# Side-chain replacements in a minibinder against a site-specific integrase

The target is a site-specific integrase from Streptosporangiaceae.

Target sequence: MTASYDVKFFEITRNKSSKTPSYVVRWSVARKRSSKTYRTKALAESFLSHLRQAAKRGEAFDVDSGLPTSMIKAKDARSVLEFAQAFIEMKWPHAAAKSRDSMSDALATVLPALTKDRAGRPDARELRTILRKLLLLPEDKRSTVPQQHTAAVAWMKAASLDLANLEEAKTVRLALHALTLCLDGKAAASTTIARKRAFFHALLEYAVELCQRRPNSDPLTTSES

Starting binder: NPEEELEEAFEEIIEYARKKNNSPNDNIVAVLKILLALLDFMEHFTEEELEDIFDKFLERLQR

Predicted starting complex, target first:
Amino acid sequence: MTASYDVKFFEITRNKSSKTPSYVVRWSVARKRSSKTYRTKALAESFLSHLRQAAKRGEAFDVDSGLPTSMIKAKDARSVLEFAQAFIEMKWPHAAAKSRDSMSDALATVLPALTKDRAGRPDARELRTILRKLLLLPEDKRSTVPQQHTAAVAWMKAASLDLANLEEAKTVRLALHALTLCLDGKAAASTTIARKRAFFHALLEYAVELCQRRPNSDPLTTSES
Amino acid sequence: NPEEELEEAFEEIIEYARKKNNSPNDNIVAVLKILLALLDFMEHFTEEELEDIFDKFLERLQR
Repeated sequence: MTASYDVKFFEITRNKSSKTPSYVVRWSVARKRSSKTYRTKALAESFLSHLRQAAKRGEAFDVDSGLPTSMIKAKDARSVLEFAQAFIEMKWPHAAAKSRDSMSDALATVLPALTKDRAGRPDARELRTILRKLLLLPEDKRSTVPQQHTAAVAWMKAASLDLANLEEAKTVRLALHALTLCLDGKAAASTTIARKRAFFHALLEYAVELCQRRPNSDPLTTSES
Repeated sequence: NPEEELEEAFEEIIEYARKKNNSPNDNIVAVLKILLALLDFMEHFTEEELEDIFDKFLERLQR
């Protein structure tokens, strides 16, 4: 990501090529031009005003997107753990008891691999316990965190990678390695791996569904385009 | 031919990611779809092959 403070704003122009006019906001970041089209002048002016306010606050603008840092923060910052919890909430009412246990167990084996390198990492057994018994249950099924596990729960919440960090090849390789670590020559591990893969695949499908909606950082990032 | 099918899936994902008006979430969705395709084809490739394929497409996506 490359950021710049070299930002120029141009006047809003009206496109009269149809019965329904549109209004174009144009600006540049490090001499790269960007534009965004709105159905009304008021919406175009509001967007331009937000860009100008960001520049006045001294924010850097991302050269590739053309957006200030504050508008990039509206990008989904939820962690893998948070998506897994939402997935559990969605699936649990419709799952048989056996499937509920399998789902929580499978995700509890994968999620520890999708964590930041942070001091104070709990041992693997404790991480699996807190995930299976506390974190990967529907909210109404979660007990109060026992004092002996408070640090481990806090660690896992803080260390869980943001979904955005999956954009990096290193993170993707860690996820694939965690799944494939058991693929190498284990027949019983083979059926366990297939189950872990299926639930991880379902989690990723759910994450795609949630992320395909535009973030609430732009008042009219619509499907018109 | 699994290699051809995987490459077709990735070409569609890269085309999606290069649409005008991309948001930050659109790039995340593209990477998630790449992961899903890799998971669908895991049985047809070695871990090393999957990593190489992923690195190639991630490099193209970032350009």

All structures and binding effects described here are computed predictions, not measurements.

## Round 1: L39M + F54H

The L39M + F54H variant is predicted to bind about as well as the incumbent, the best design so far, which here is the starting binder. In binder helix 2, M39 keeps leucine's contacts with target F200 and H201 and adds L179. In helix 3, H54 retains target V172 but loses A169. The effects may offset each other, and neither replacement is kept.

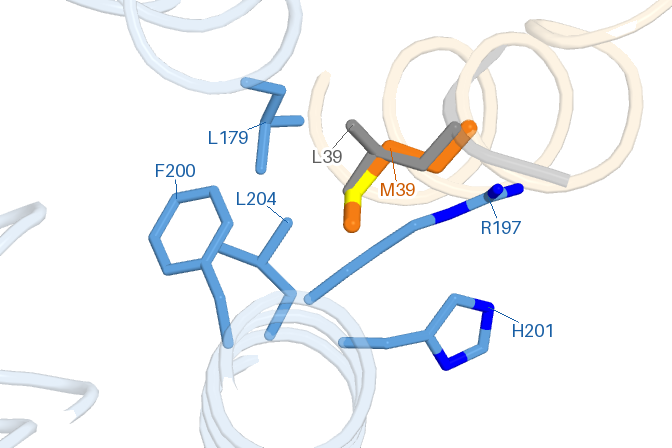
L39M with target L179, R197, F200, H201 and L204, showing the old side chain in gray, the new in orange and target residues in blue. Each close-up shows one of several predicted models, with close polar atoms joined by dashes; some don't hold up in repeat predictions, and the text doesn't count them.

## Round 2: L36A

Given L36A, predicted binding stays level. Alanine still meets target H201 and L204 but no longer reaches E205, while binder L39, M42 and L50 gain contact with target L176. The full leucine appears dispensable, but the incumbent stands.

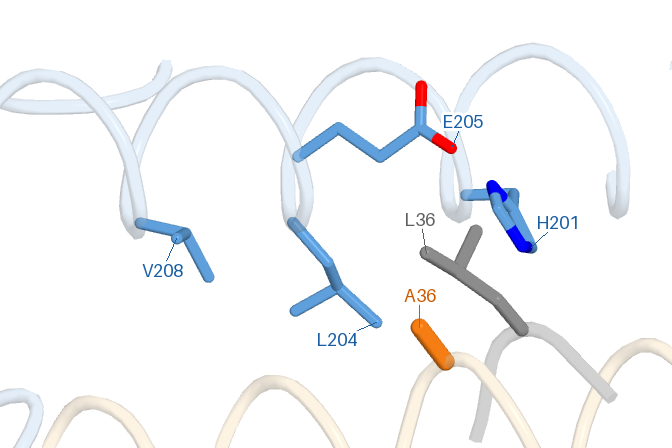
L36A with target H201, L204, E205 and V208.

## Round 3: L35R

When L35R is introduced, predicted binding is greatly weakened. Binder L35 rests against target L204, whereas the variant cannot be placed reliably. A long, charged side chain probably fits poorly in this nonpolar patch.

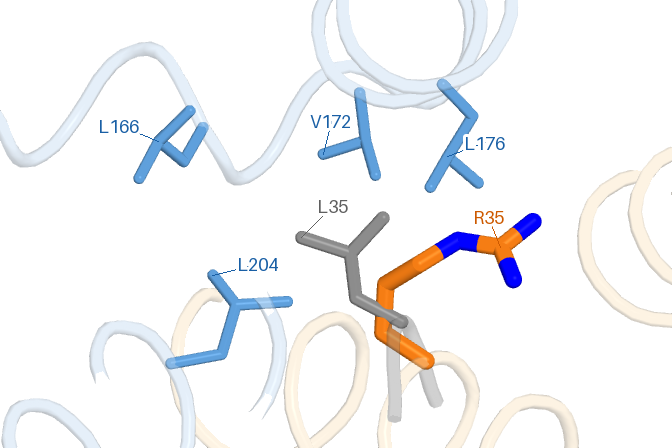
L35R with target L166, V172, L176 and L204.

## Round 4: L39F + L58K

L39F + L58K reduces predicted binding. In the incumbent, L39 contacts target F200 and H201, and L58 contacts target A169. The variant's placement is uncertain, so crowding by the ring and the cost of a new charge are both possible causes.

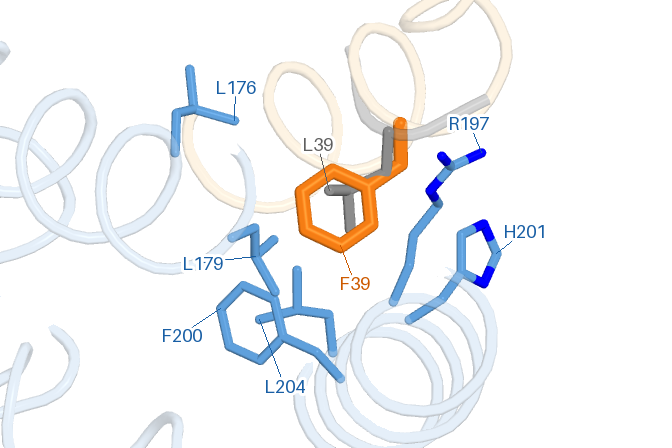
L39F, laid onto the earlier pose, with target L176, L179, R197, F200, H201 and L204.

## Round 5: K20H

Under K20H, predicted affinity hardly moves. This binder loop lysine only grazes target S35, and histidine finds no lasting partner. The pose shifts and binder K33 loses target V208, apparently at little cost. The incumbent is retained.

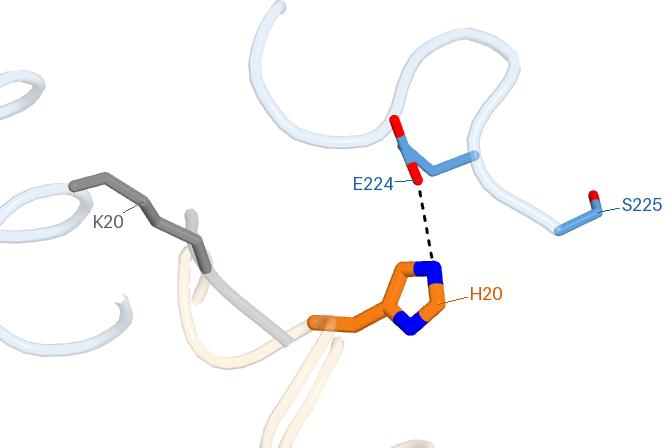
K20H with target E224 and S225.

## Round 6: V31L

The V31L variant is predicted to bind better and becomes the incumbent. In helix 2, valine touches target L166 and E167, while leucine touches only E167. Binder L39, M42 and L50 gain target L176, and L58 loses target A169. The longer side chain may reseat the binder, but the same distant changes accompany the neutral L36A, so contacts alone do not explain the gain.

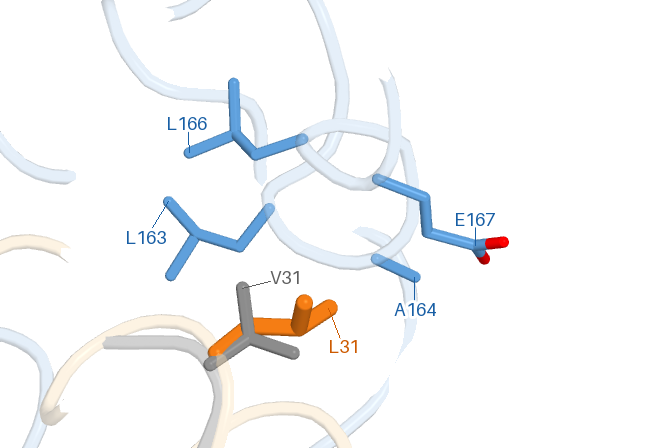
V31L with target L163, A164, L166 and E167.

## Round 7: L35I + E48D

Given L35I + E48D, predicted binding rises, and both are carried forward. Binder L35, which by now contacts target V172, gives way to an isoleucine spanning L166, V172 and L204. In helix 3, E48 only brushes target R173, but the shorter aspartate forms a salt bridge with it, and binder E47 also settles against that arginine. Better nonpolar fit and charge pairing may both contribute, as neither replacement is tested alone.

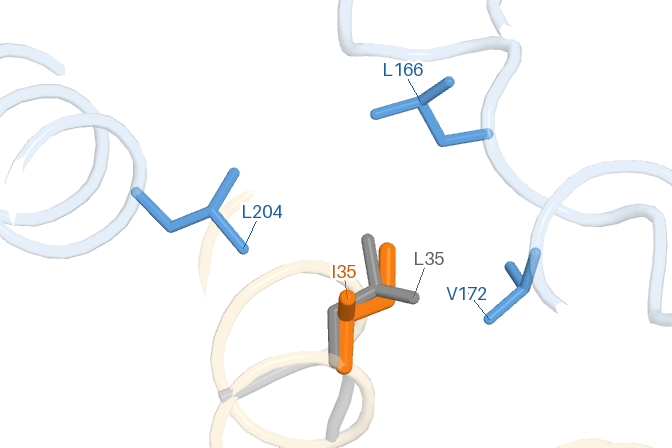
L35I with target L166, V172 and L204.

## Round 8: L36K

With L36K in the incumbent, predicted binding is weakened. Lysine keeps leucine's contacts with target H201, L204 and E205, without forming a salt bridge to the glutamate. Since alanine is tolerated earlier, the cost may come from placing an unpaired charge beside nonpolar surface.

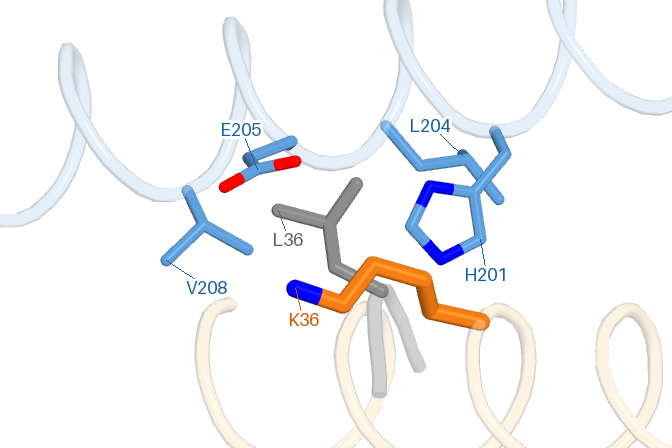
L36K with target H201, L204, E205 and V208.

## Round 9: P24E

P24E boosts predicted binding and joins the incumbent. At the start of helix 2, proline's contact with target S70 is exchanged for a salt bridge to R78, in a target loop. This charge pair seems to outweigh the loss of binder N25's hydrogen bond to the backbone of target C211.

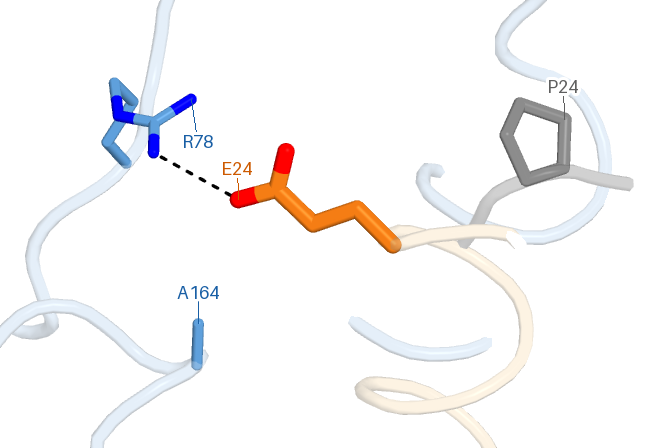
P24E with target R78 and A164.

## Round 10: E49Q

Under E49Q, predicted affinity is essentially unchanged. Neither side chain at this helix 3 position consistently engages the target, which probably makes the charge unimportant. E49 stays.

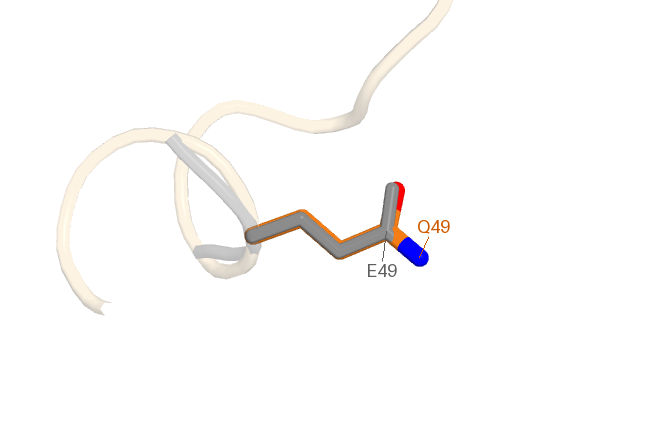
E49Q, with no target residue close enough to be drawn.

## Round 11: L31R

The L31R variant is predicted to bind worse. The incumbent's L31 now lies against both target L166 and E167. Arginine keeps E167 and hydrogen-bonds to the backbone of A164 and L166. These bonds may not repay the cost of stripping water from a charged group and losing nonpolar contact with L166.

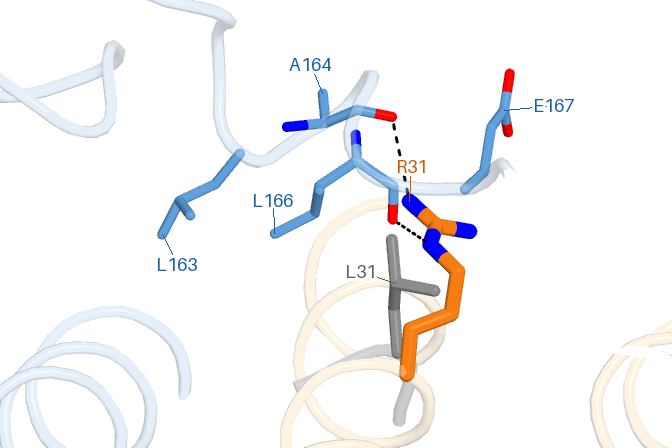
L31R with target L163, A164, L166 and E167.

## Round 12: S23D + D55K

Given S23D + D55K, predicted binding holds steady. Binder loop residue 23 goes from no lasting contact to grazing target N216, and K55 leans on target A169, which aspartate only skims. Binder I28 gains target C211, but M42 loses L176 and F54 loses E168. Neither new charge forms a salt bridge with the target, and neither is kept.

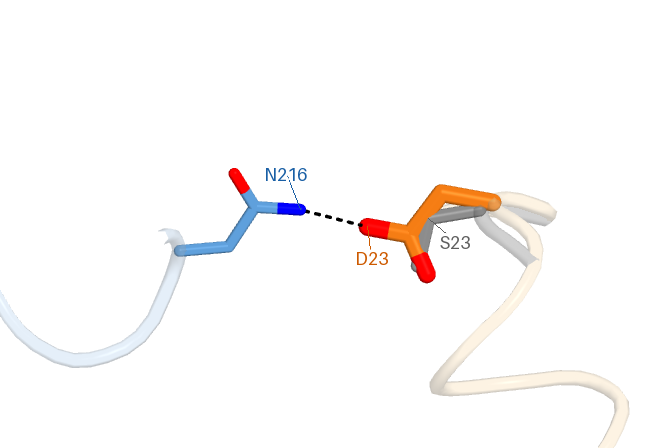
S23D with target N216.

## Round 13: E24L + L32F

When E24L + L32F is introduced, predicted binding is sharply weakened, and no reliable complex emerges. Leucine cannot reproduce E24's salt bridge to target R78, and phenylalanine may be too large for the space L32 fills among target L163, A207 and V208. Either or both could be responsible.

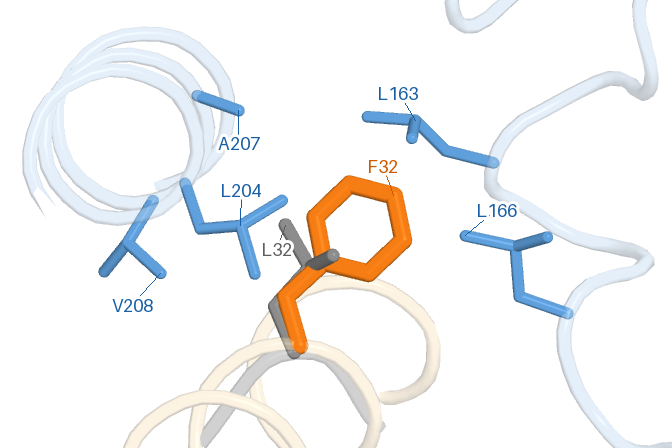
L32F, laid onto the earlier pose, with target L163, L166, L204, A207 and V208.

## Round 14: L38M + F54Y

L38M + F54Y greatly reduces predicted binding. Binder L38 lightly touches target V172 and L176, and methionine grazes only L176. Y54 keeps target A169 and V172 and hydrogen-bonds to the L166 backbone, but loses phenylalanine's contacts with E167 and E168. The hydroxyl may displace the ring, although its effect cannot be separated from that of L38M.

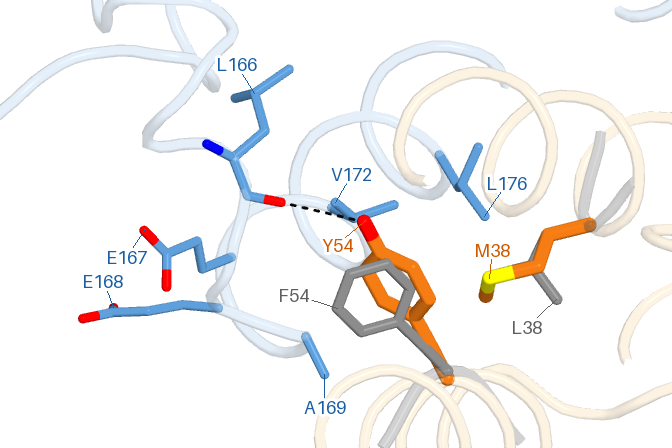
F54Y and L38M with target L166, E167, E168, A169, V172 and L176.

## Round 15: A9P + L38M

Under A9P + L38M, predicted affinity falls steeply. Binder residue 9 has no lasting target contact in either form, and M38 skims target V172 and L176 just as leucine does. The contacts do not explain the loss. Proline may disrupt helix 1, since it cannot donate a backbone hydrogen bond, but L38M could also contribute.

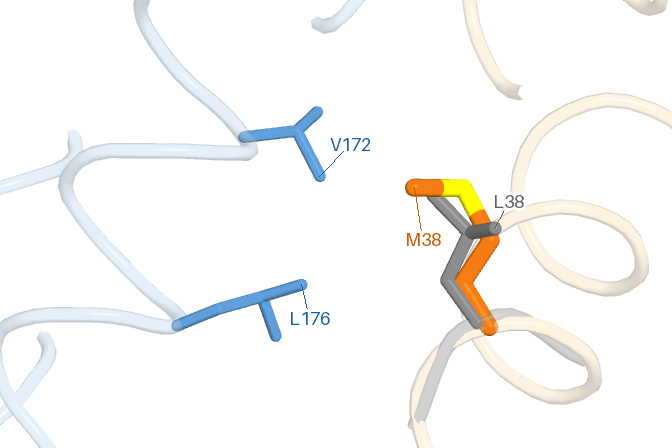
L38M with target V172 and L176.

## Round 16: L36M + L38M

The L36M + L38M variant is predicted to bind worse. M36 preserves leucine's contacts with target H201, L204 and E205, and M38 sits more firmly against V172 and L176. Binder N25 and Q62 gain hydrogen bonds to the target, but I28 loses target L163 and V29 loses C211. Every variant containing L38M fares worse, which casts suspicion on it without isolating it.

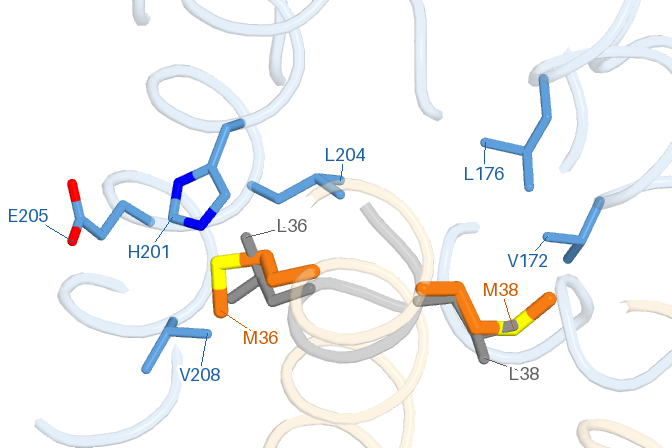
L36M and L38M with target V172, L176, H201, L204, E205 and V208.

## Final design: P24E + V31L + L35I + E48D

The best design is the incumbent from round 9. It is predicted to bind far better than the starting binder, and its interface is modelled with confidence.

Final binder: NPEEELEEAFEEIIEYARKKNNSENDNIVALLKIILALLDFMEHFTEDELEDIFDKFLERLQR

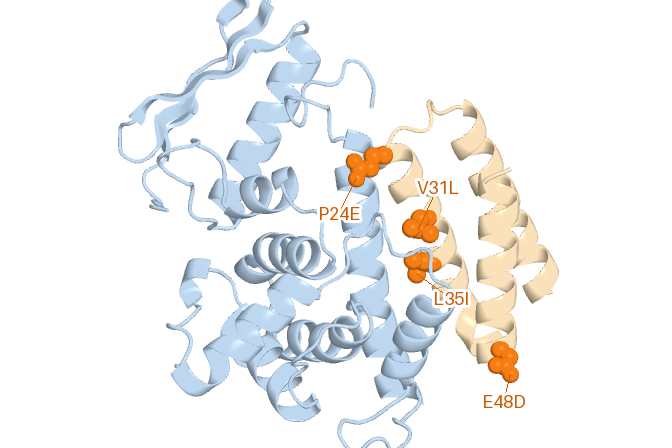
The whole final complex, with the target in pale blue, the binder in pale orange and side chains that differ from the start as orange spheres.

## What the target wants from a binder

The predictions favor an aliphatic face on binder helix 2. I28, V29, L31, L32, I35, L36, L39 and M42 cover a target surface that includes L163, L166, V172, L176, F200, L204, A207 and V208. Leucine is preferred at 31, isoleucine at 35 is part of an improved pair, and 36 tolerates alanine. From helix 3, L50 meets target L176, and the ring of F54 lies across target E167, E168, A169 and V172.

Around this core, the predictions favor acidic side chains facing the target's arginines: binder E24 for R78, and E47, D48 and E51 for R173. Binder D40 and E47 also hydrogen-bond to target H201 and H177, respectively. The replacements tried at peripheral binder positions 20, 23, 49 and 55 make little difference.

The clearest thing to avoid is a positively charged side chain at binder position 31, 35 or 36. Phenylalanine at 32 or 39, tyrosine at 54, methionine at 38 and proline in helix 1 are also suspect, although each appears only alongside another replacement.